# Substitutions in a minibinder against a HicB family protein

Target, a HicB family protein from Peribacillus deserti: MGGEQMPFYQFYALVEPREDAFFVKFPDIKSCFAEGKTRTEAVTLAEDTLGAYLSFCEDERTEIPEPSSESDIEVIQGTSLVQVQVNTDQYKGRTP

Starting minibinder, 83 residues: PKRIRYEFIAYDTDGKAHVIIFAIRYDDHFRENIEKILENIEDVALDWVEDNLDDPALAEKLKERIEETFKELVEEIKEERDN

Folding the sequences together gives this model.
């Protein structure tokens, strides 16, 4: 019967259009990235990589980088910036 | 049945984990572009290794794992064509 608030993380992601696809990367966590056919799908896939990565960091007790502010992120013409939020609880064995 | 997330983990001599995770979903109509997409993703991962690992032996080991995984993915996709 535990009601709990697990760590909630927010990181900016860059969405780069490609020919017939979208590539998503995180300036602060360059080891996480994804590609999908639509913008929404690509961001959802990127969110999944971020959640998995951060859950791994929590399990291993590895330091998690501080998220950059919007002003610290270089946004190249043709790309867009989106804030991605994850709750790592979903990646830690939510199995009943 | 399509793979959507891949993880690469290597431990350096200090016991520190270096992790790369990417995700992609592909279906039948996306199949012909998948090699180009995988090459782009592989290049991003290899650039990360060059930019973030100072130990040349570890960098080469991780690059080899990345290349082997991407080769395996391409091989799985091509098996239906080579039959």

The binder's second strand pairs with the target's backbone at S31, F33 and E35. On one side of this pairing, the binder's strands meet a helical target surface that includes L45, D48, T49, A52, Y53 and F56. On the other, its first helix covers target F23, F33 and E35.

Structures and outcomes alike come from computer prediction, with no assay behind them. Each mutant is made from, and compared with, the best design so far, called the working design.

## E7Q + F22A

Binder E7, in the first strand, grazes target A52, while F22, in the second, rests against target F33. Predicted affinity is far lower. The model cannot place this mutant reliably, and the pair alone does not show which substitution is responsible.

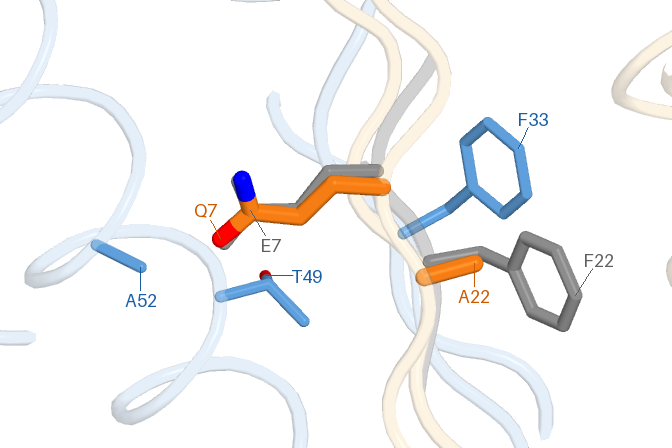
E7Q + F22A near target F33, T49 and A52, with old side chains gray, new ones orange and target residues blue. Only one of the repeated predictions is pictured each time, with dashes for its possible hydrogen bonds; the text counts only contacts that most of the models share.

## I21A + I37V

Binder I21 forms backbone hydrogen bonds with target S31 and F33 and sets its side chain against T49, A52 and Y53. I37, in the binder's first helix, touches target E35. The modelled interaction gets weaker, with no dependable bound arrangement. Both substitutions remove nonpolar bulk, so either could loosen the fit.

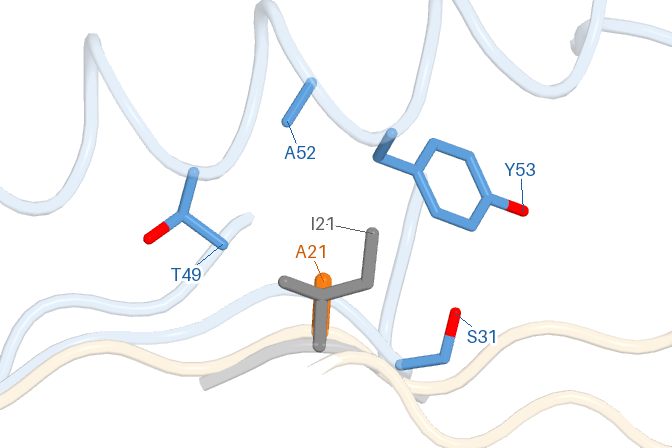
I21A with target S31, T49, A52 and Y53.

## F22A

This substitution alone removes the binder ring that lies against target F33. It is expected to hurt greatly, and the binder's placement becomes uncertain. Lost hydrophobic contact is the likely cause, and F22A would suffice to explain the result of E7Q + F22A.

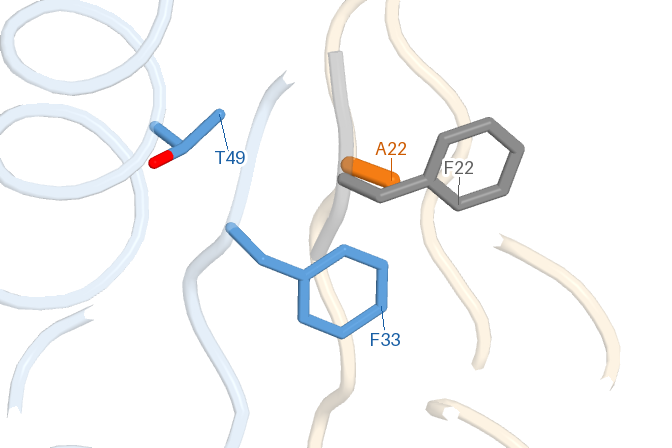
F22A beside target F33 and T49.

## F22V + I41A

Binder F22 and I41 reach target F33 from strand and helix respectively, and I41 also meets target E35. Predicted affinity falls sharply, and no reliable complex emerges. Shrinking both probably leaves F33 poorly covered, though their separate shares are unknown.

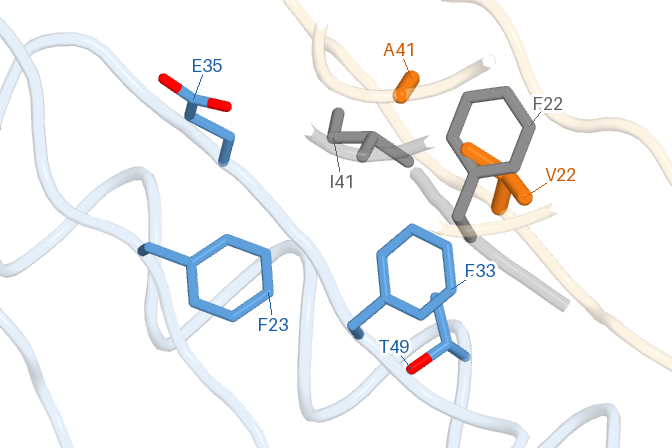
F22V + I41A with target F23, F33, E35 and T49.

## I20T + I37H

Binder I20, in the pairing strand, contacts target S31 and F33, while I37 lies against target E35. The pair is expected to hurt. The new contacts cannot be assigned, but more polar side chains may suit these packed positions less well than isoleucine.

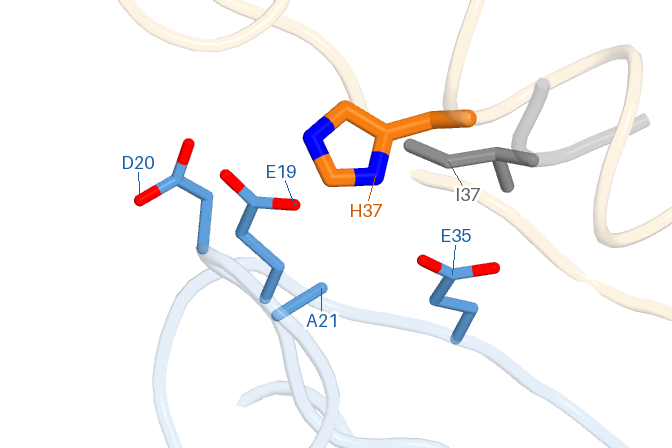
I37H near target E19, D20, A21 and E35.

## F22I

A branched aliphatic side chain replaces the binder ring next to target F33. Predicted affinity is about the same, and the working design keeps F22. I22 still leans on F33, suggesting that the position needs hydrophobic bulk more than aromaticity.

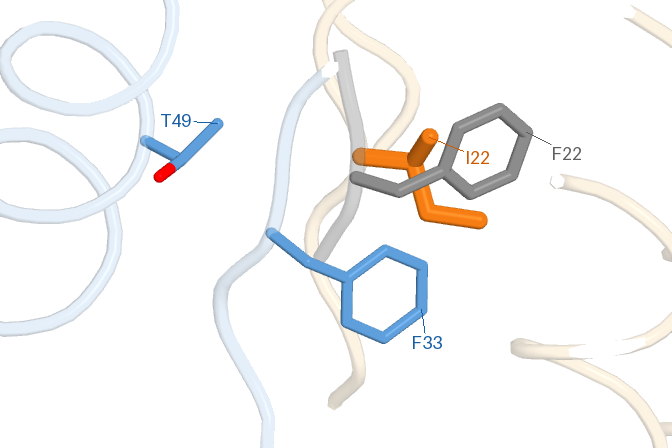
F22I beside target F33 and T49.

## R5T + I41N

Binder R5, in the first strand, forms a salt bridge with target D48 and touches A52. Binder I41 covers target F33 and E35. The modelled interaction gets much weaker, leaving the geometry unresolved. Threonine cannot supply the salt bridge, and asparagine puts a polar amide in a hydrophobic contact, so either may contribute.

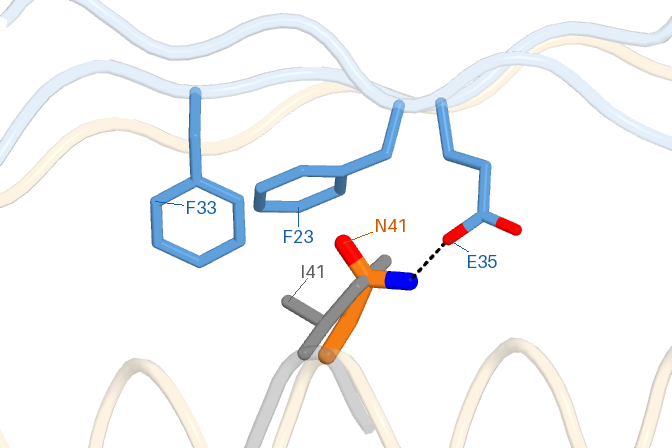
I41N with target F23, F33 and E35.

## I21V + I41L

Binder I21 faces target T49, A52 and Y53, while I41 meets target F33 and E35 on the opposite side of the sheet. Predicted affinity is higher, and this mutant becomes the working design.

V21 gives up A52 but retains T49, Y53 and the backbone pairing. L41 keeps both earlier partners and adds target F23. Elsewhere, binder R3 gains a salt bridge with target D48. Leucine's different branching may fit the aromatic patch better, although the gain belongs to the two substitutions jointly.

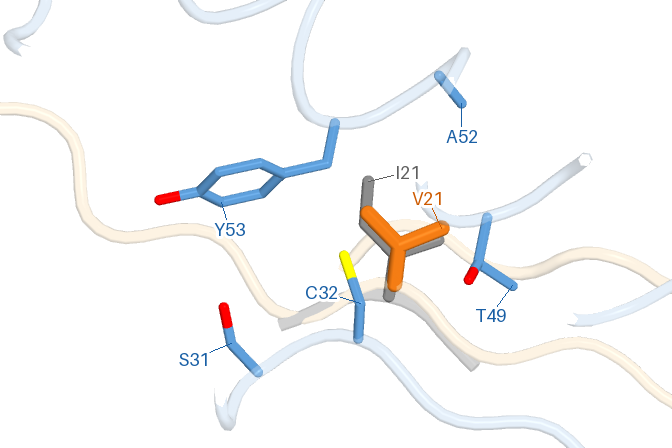
I21V with target S31, C32, T49, A52 and Y53.

## N40R

N40, in the binder's first helix, makes only marginal contact with target R18. The substitution is expected to help and is carried forward. R40 lies along R18 and forms a salt bridge with target E35. That bridge and the added packing apparently outweigh the cost of bringing two positive charges together.

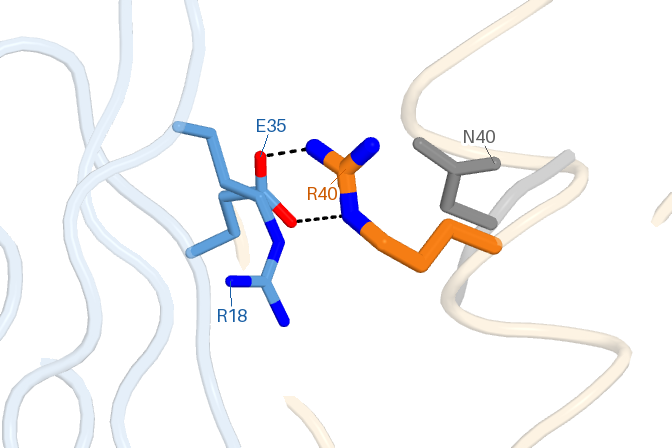
N40R with target R18 and E35.

## H18L + V19L

Both positions lie in the binder's pairing strand. H18 has no consistent target partner, whereas V19 makes a backbone hydrogen bond to target S31 and sits against Y53 and F56. Predicted affinity is much lower, with no trustworthy placement. Leucine at 19 might crowd the aromatic rings or favor the strand less than valine does, but H18L could also contribute.

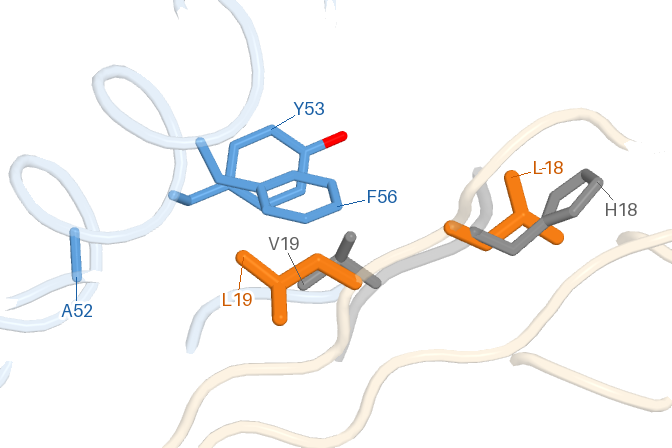
H18L + V19L near target A52, Y53 and F56.

## F22A + I24V

Binder F22 contacts target F33, and I24, farther along the strand, brushes target E35 and L45. The modelled interaction gets weaker. A22 and V24 keep the same partners, but binder F30 loses its contact with target A21. A methyl group presumably covers too little of F33 to replace a ring.

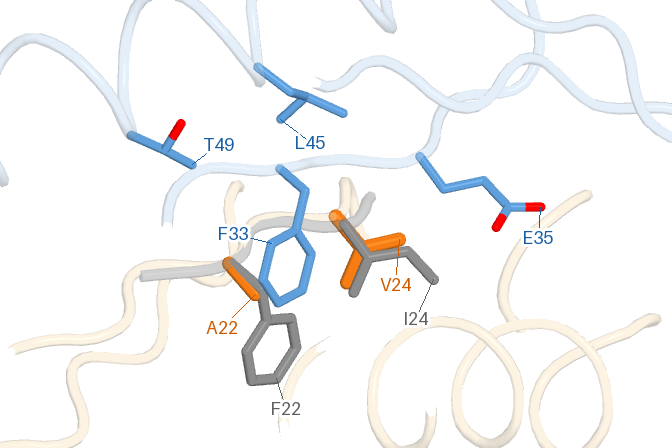
F22A + I24V with target F33, E35, L45 and T49.

## D12E + V44E

Binder D12, in the first strand, has no persistent target contact, while V44, in the helix, rests on target F23 and F33. These substitutions are expected to hurt severely, and the bound arrangement is uncertain. Burying a carboxylate against two phenyl rings is the more plausible cause, though V44E is not tested alone.

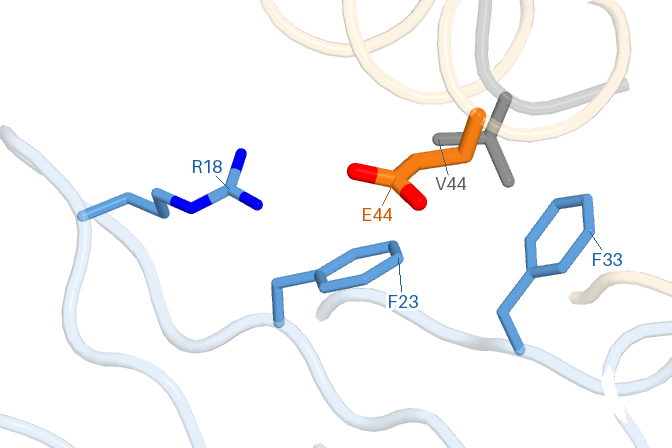
V44E near target R18, F23 and F33.

## A23M + N33T

Binder A23 pairs through its backbone with target F33 and E35 and touches L45. N33, in the binder's helix, skims target D20. Predicted affinity drops steeply, and the model finds no convincing complex. Methionine may be too large for the space beside the paired strands, although an effect of N33T cannot be excluded.

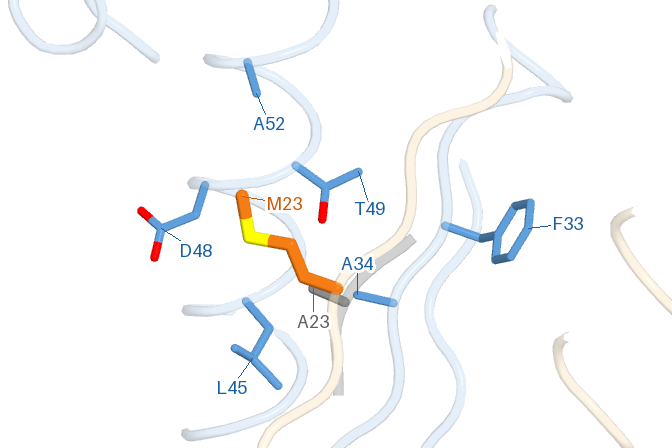
A23M with target F33, A34, L45, D48, T49 and A52.

## F22A in the I21V + N40R + I41L background

The binder ring against target F33 is removed, this time with I24 left intact. The modelled interaction gets far weaker. A22 still reaches F33, but binder L41 loses contact with target E35, so F22 may also support neighboring packing. The contacts do not explain why the loss is milder alongside I24V.

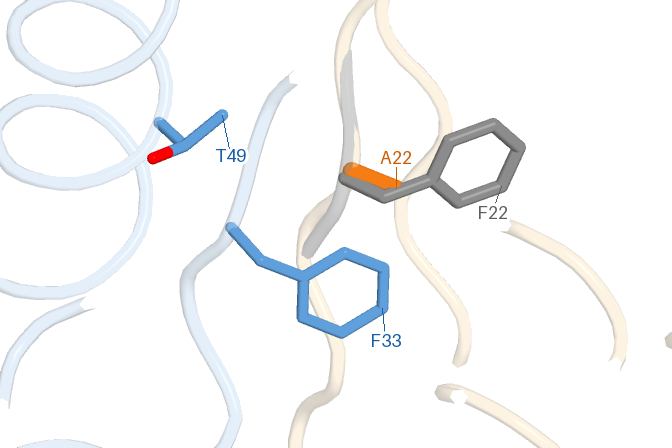
F22A with target F33 and T49.

## E7Q

This substitution neutralizes binder E7, which only grazes target A52. Predicted affinity is essentially unchanged, and E7 stays. Q7 makes glancing contacts with target A52 and F56, consistent with a peripheral position where the charge matters little.

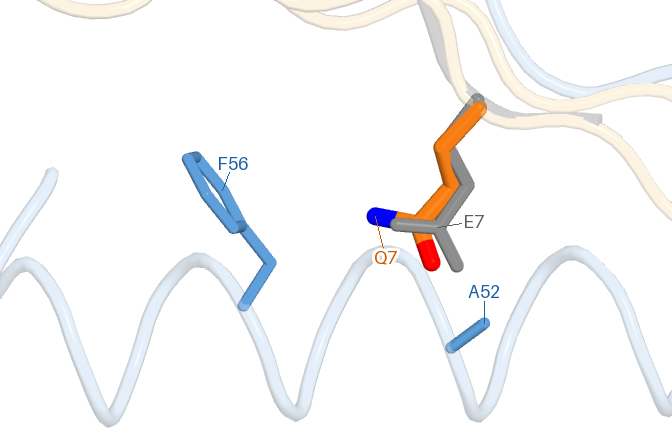
E7Q near target A52 and F56.

## I9L + R40K

Binder I9, in the first strand, lies against target F56, while R40 contacts target R18 and bridges to E35. The mutant has far lower predicted affinity. L9 retains F56, but K40 loses both the salt bridge and the packing while remaining near the positive R18. Binder F30 also separates from target A21. Uncompensated repulsion from the shorter lysine is a reasonable explanation, with the role of I9L unresolved.

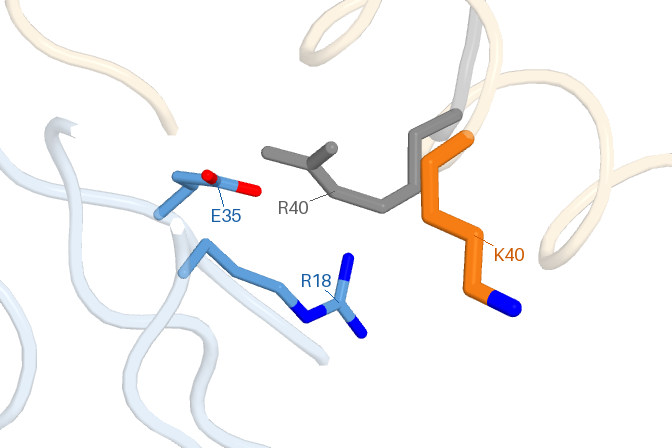
R40K with target R18 and E35.

## R3T + F30L

Binder R3, in the first strand, touches target L45 and forms a salt bridge with D48. F30, in the binder's helix, contacts target A21, G36 and K37. The modelled interaction gets stronger, and both substitutions enter the working design. T3 only brushes L45, while L30 settles against target D20 and K37. These contacts do not readily explain a gain that comes despite a lost salt bridge, and neither substitution can be credited alone.

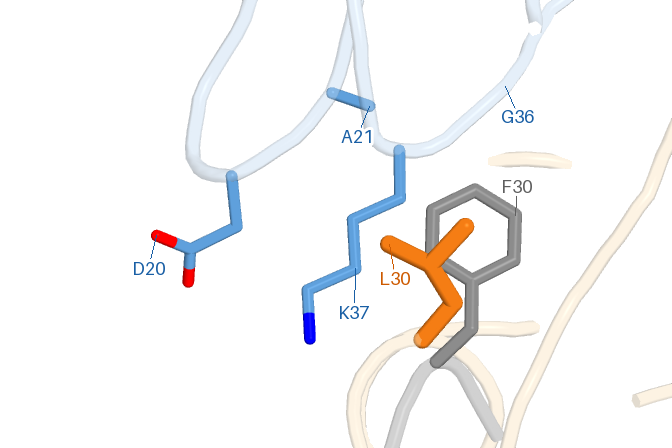
F30L with target D20, A21, G36 and K37.

## R3T + I21V + F30L + N40R + I41L

The best design overall combines these five substitutions, and its predicted affinity is far higher than that of the starting design.

Its sequence: PKTIRYEFIAYDTDGKAHVIVFAIRYDDHLRENIEKILERLEDVALDWVEDNLDDPALAEKLKERIEETFKELVEEIKEERDN

The interface is modelled with confidence. Around the central strand pairing, binder Y11 and H29 form hydrogen bonds with target E60 and D20 respectively, and binder D27 forms a salt bridge with target K37.

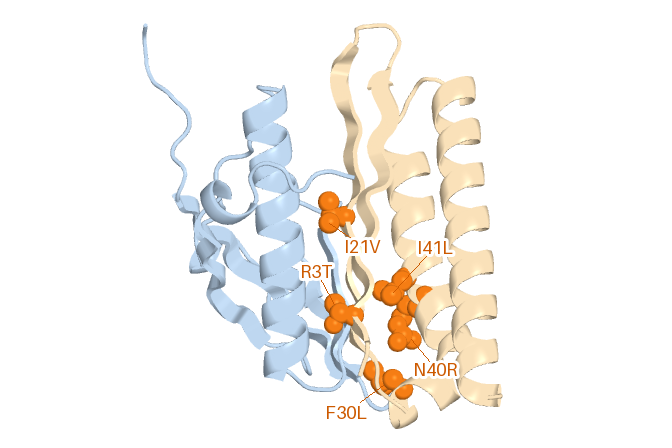
The whole final complex, with the target pale blue, the binder pale orange and side chains that differ from the start as orange spheres.

The predictions favor a binder strand that pairs with target S31, F33 and E35 through positions 19, 21, 23 and 25. Facing the target's helical surface, they favor compact nonpolar side chains: valine at 19 and 21, and alanine at 23. Over target F23 and F33, they favor a hydrophobic cover of binder I20, L41 and V44, with phenylalanine or isoleucine at 22. Around this core, binder arginines at 5, 25 and 40 meet target D48, E41 and E35 respectively, with direct evidence of a predicted benefit only at 40.

The clearest thing to avoid is alanine at binder position 22. Paired substitutions also argue, less directly, against larger side chains at 19 and 23, alanine at 21 or 41, polar or charged groups at 20, 37, 41 and 44, and lysine in place of R40.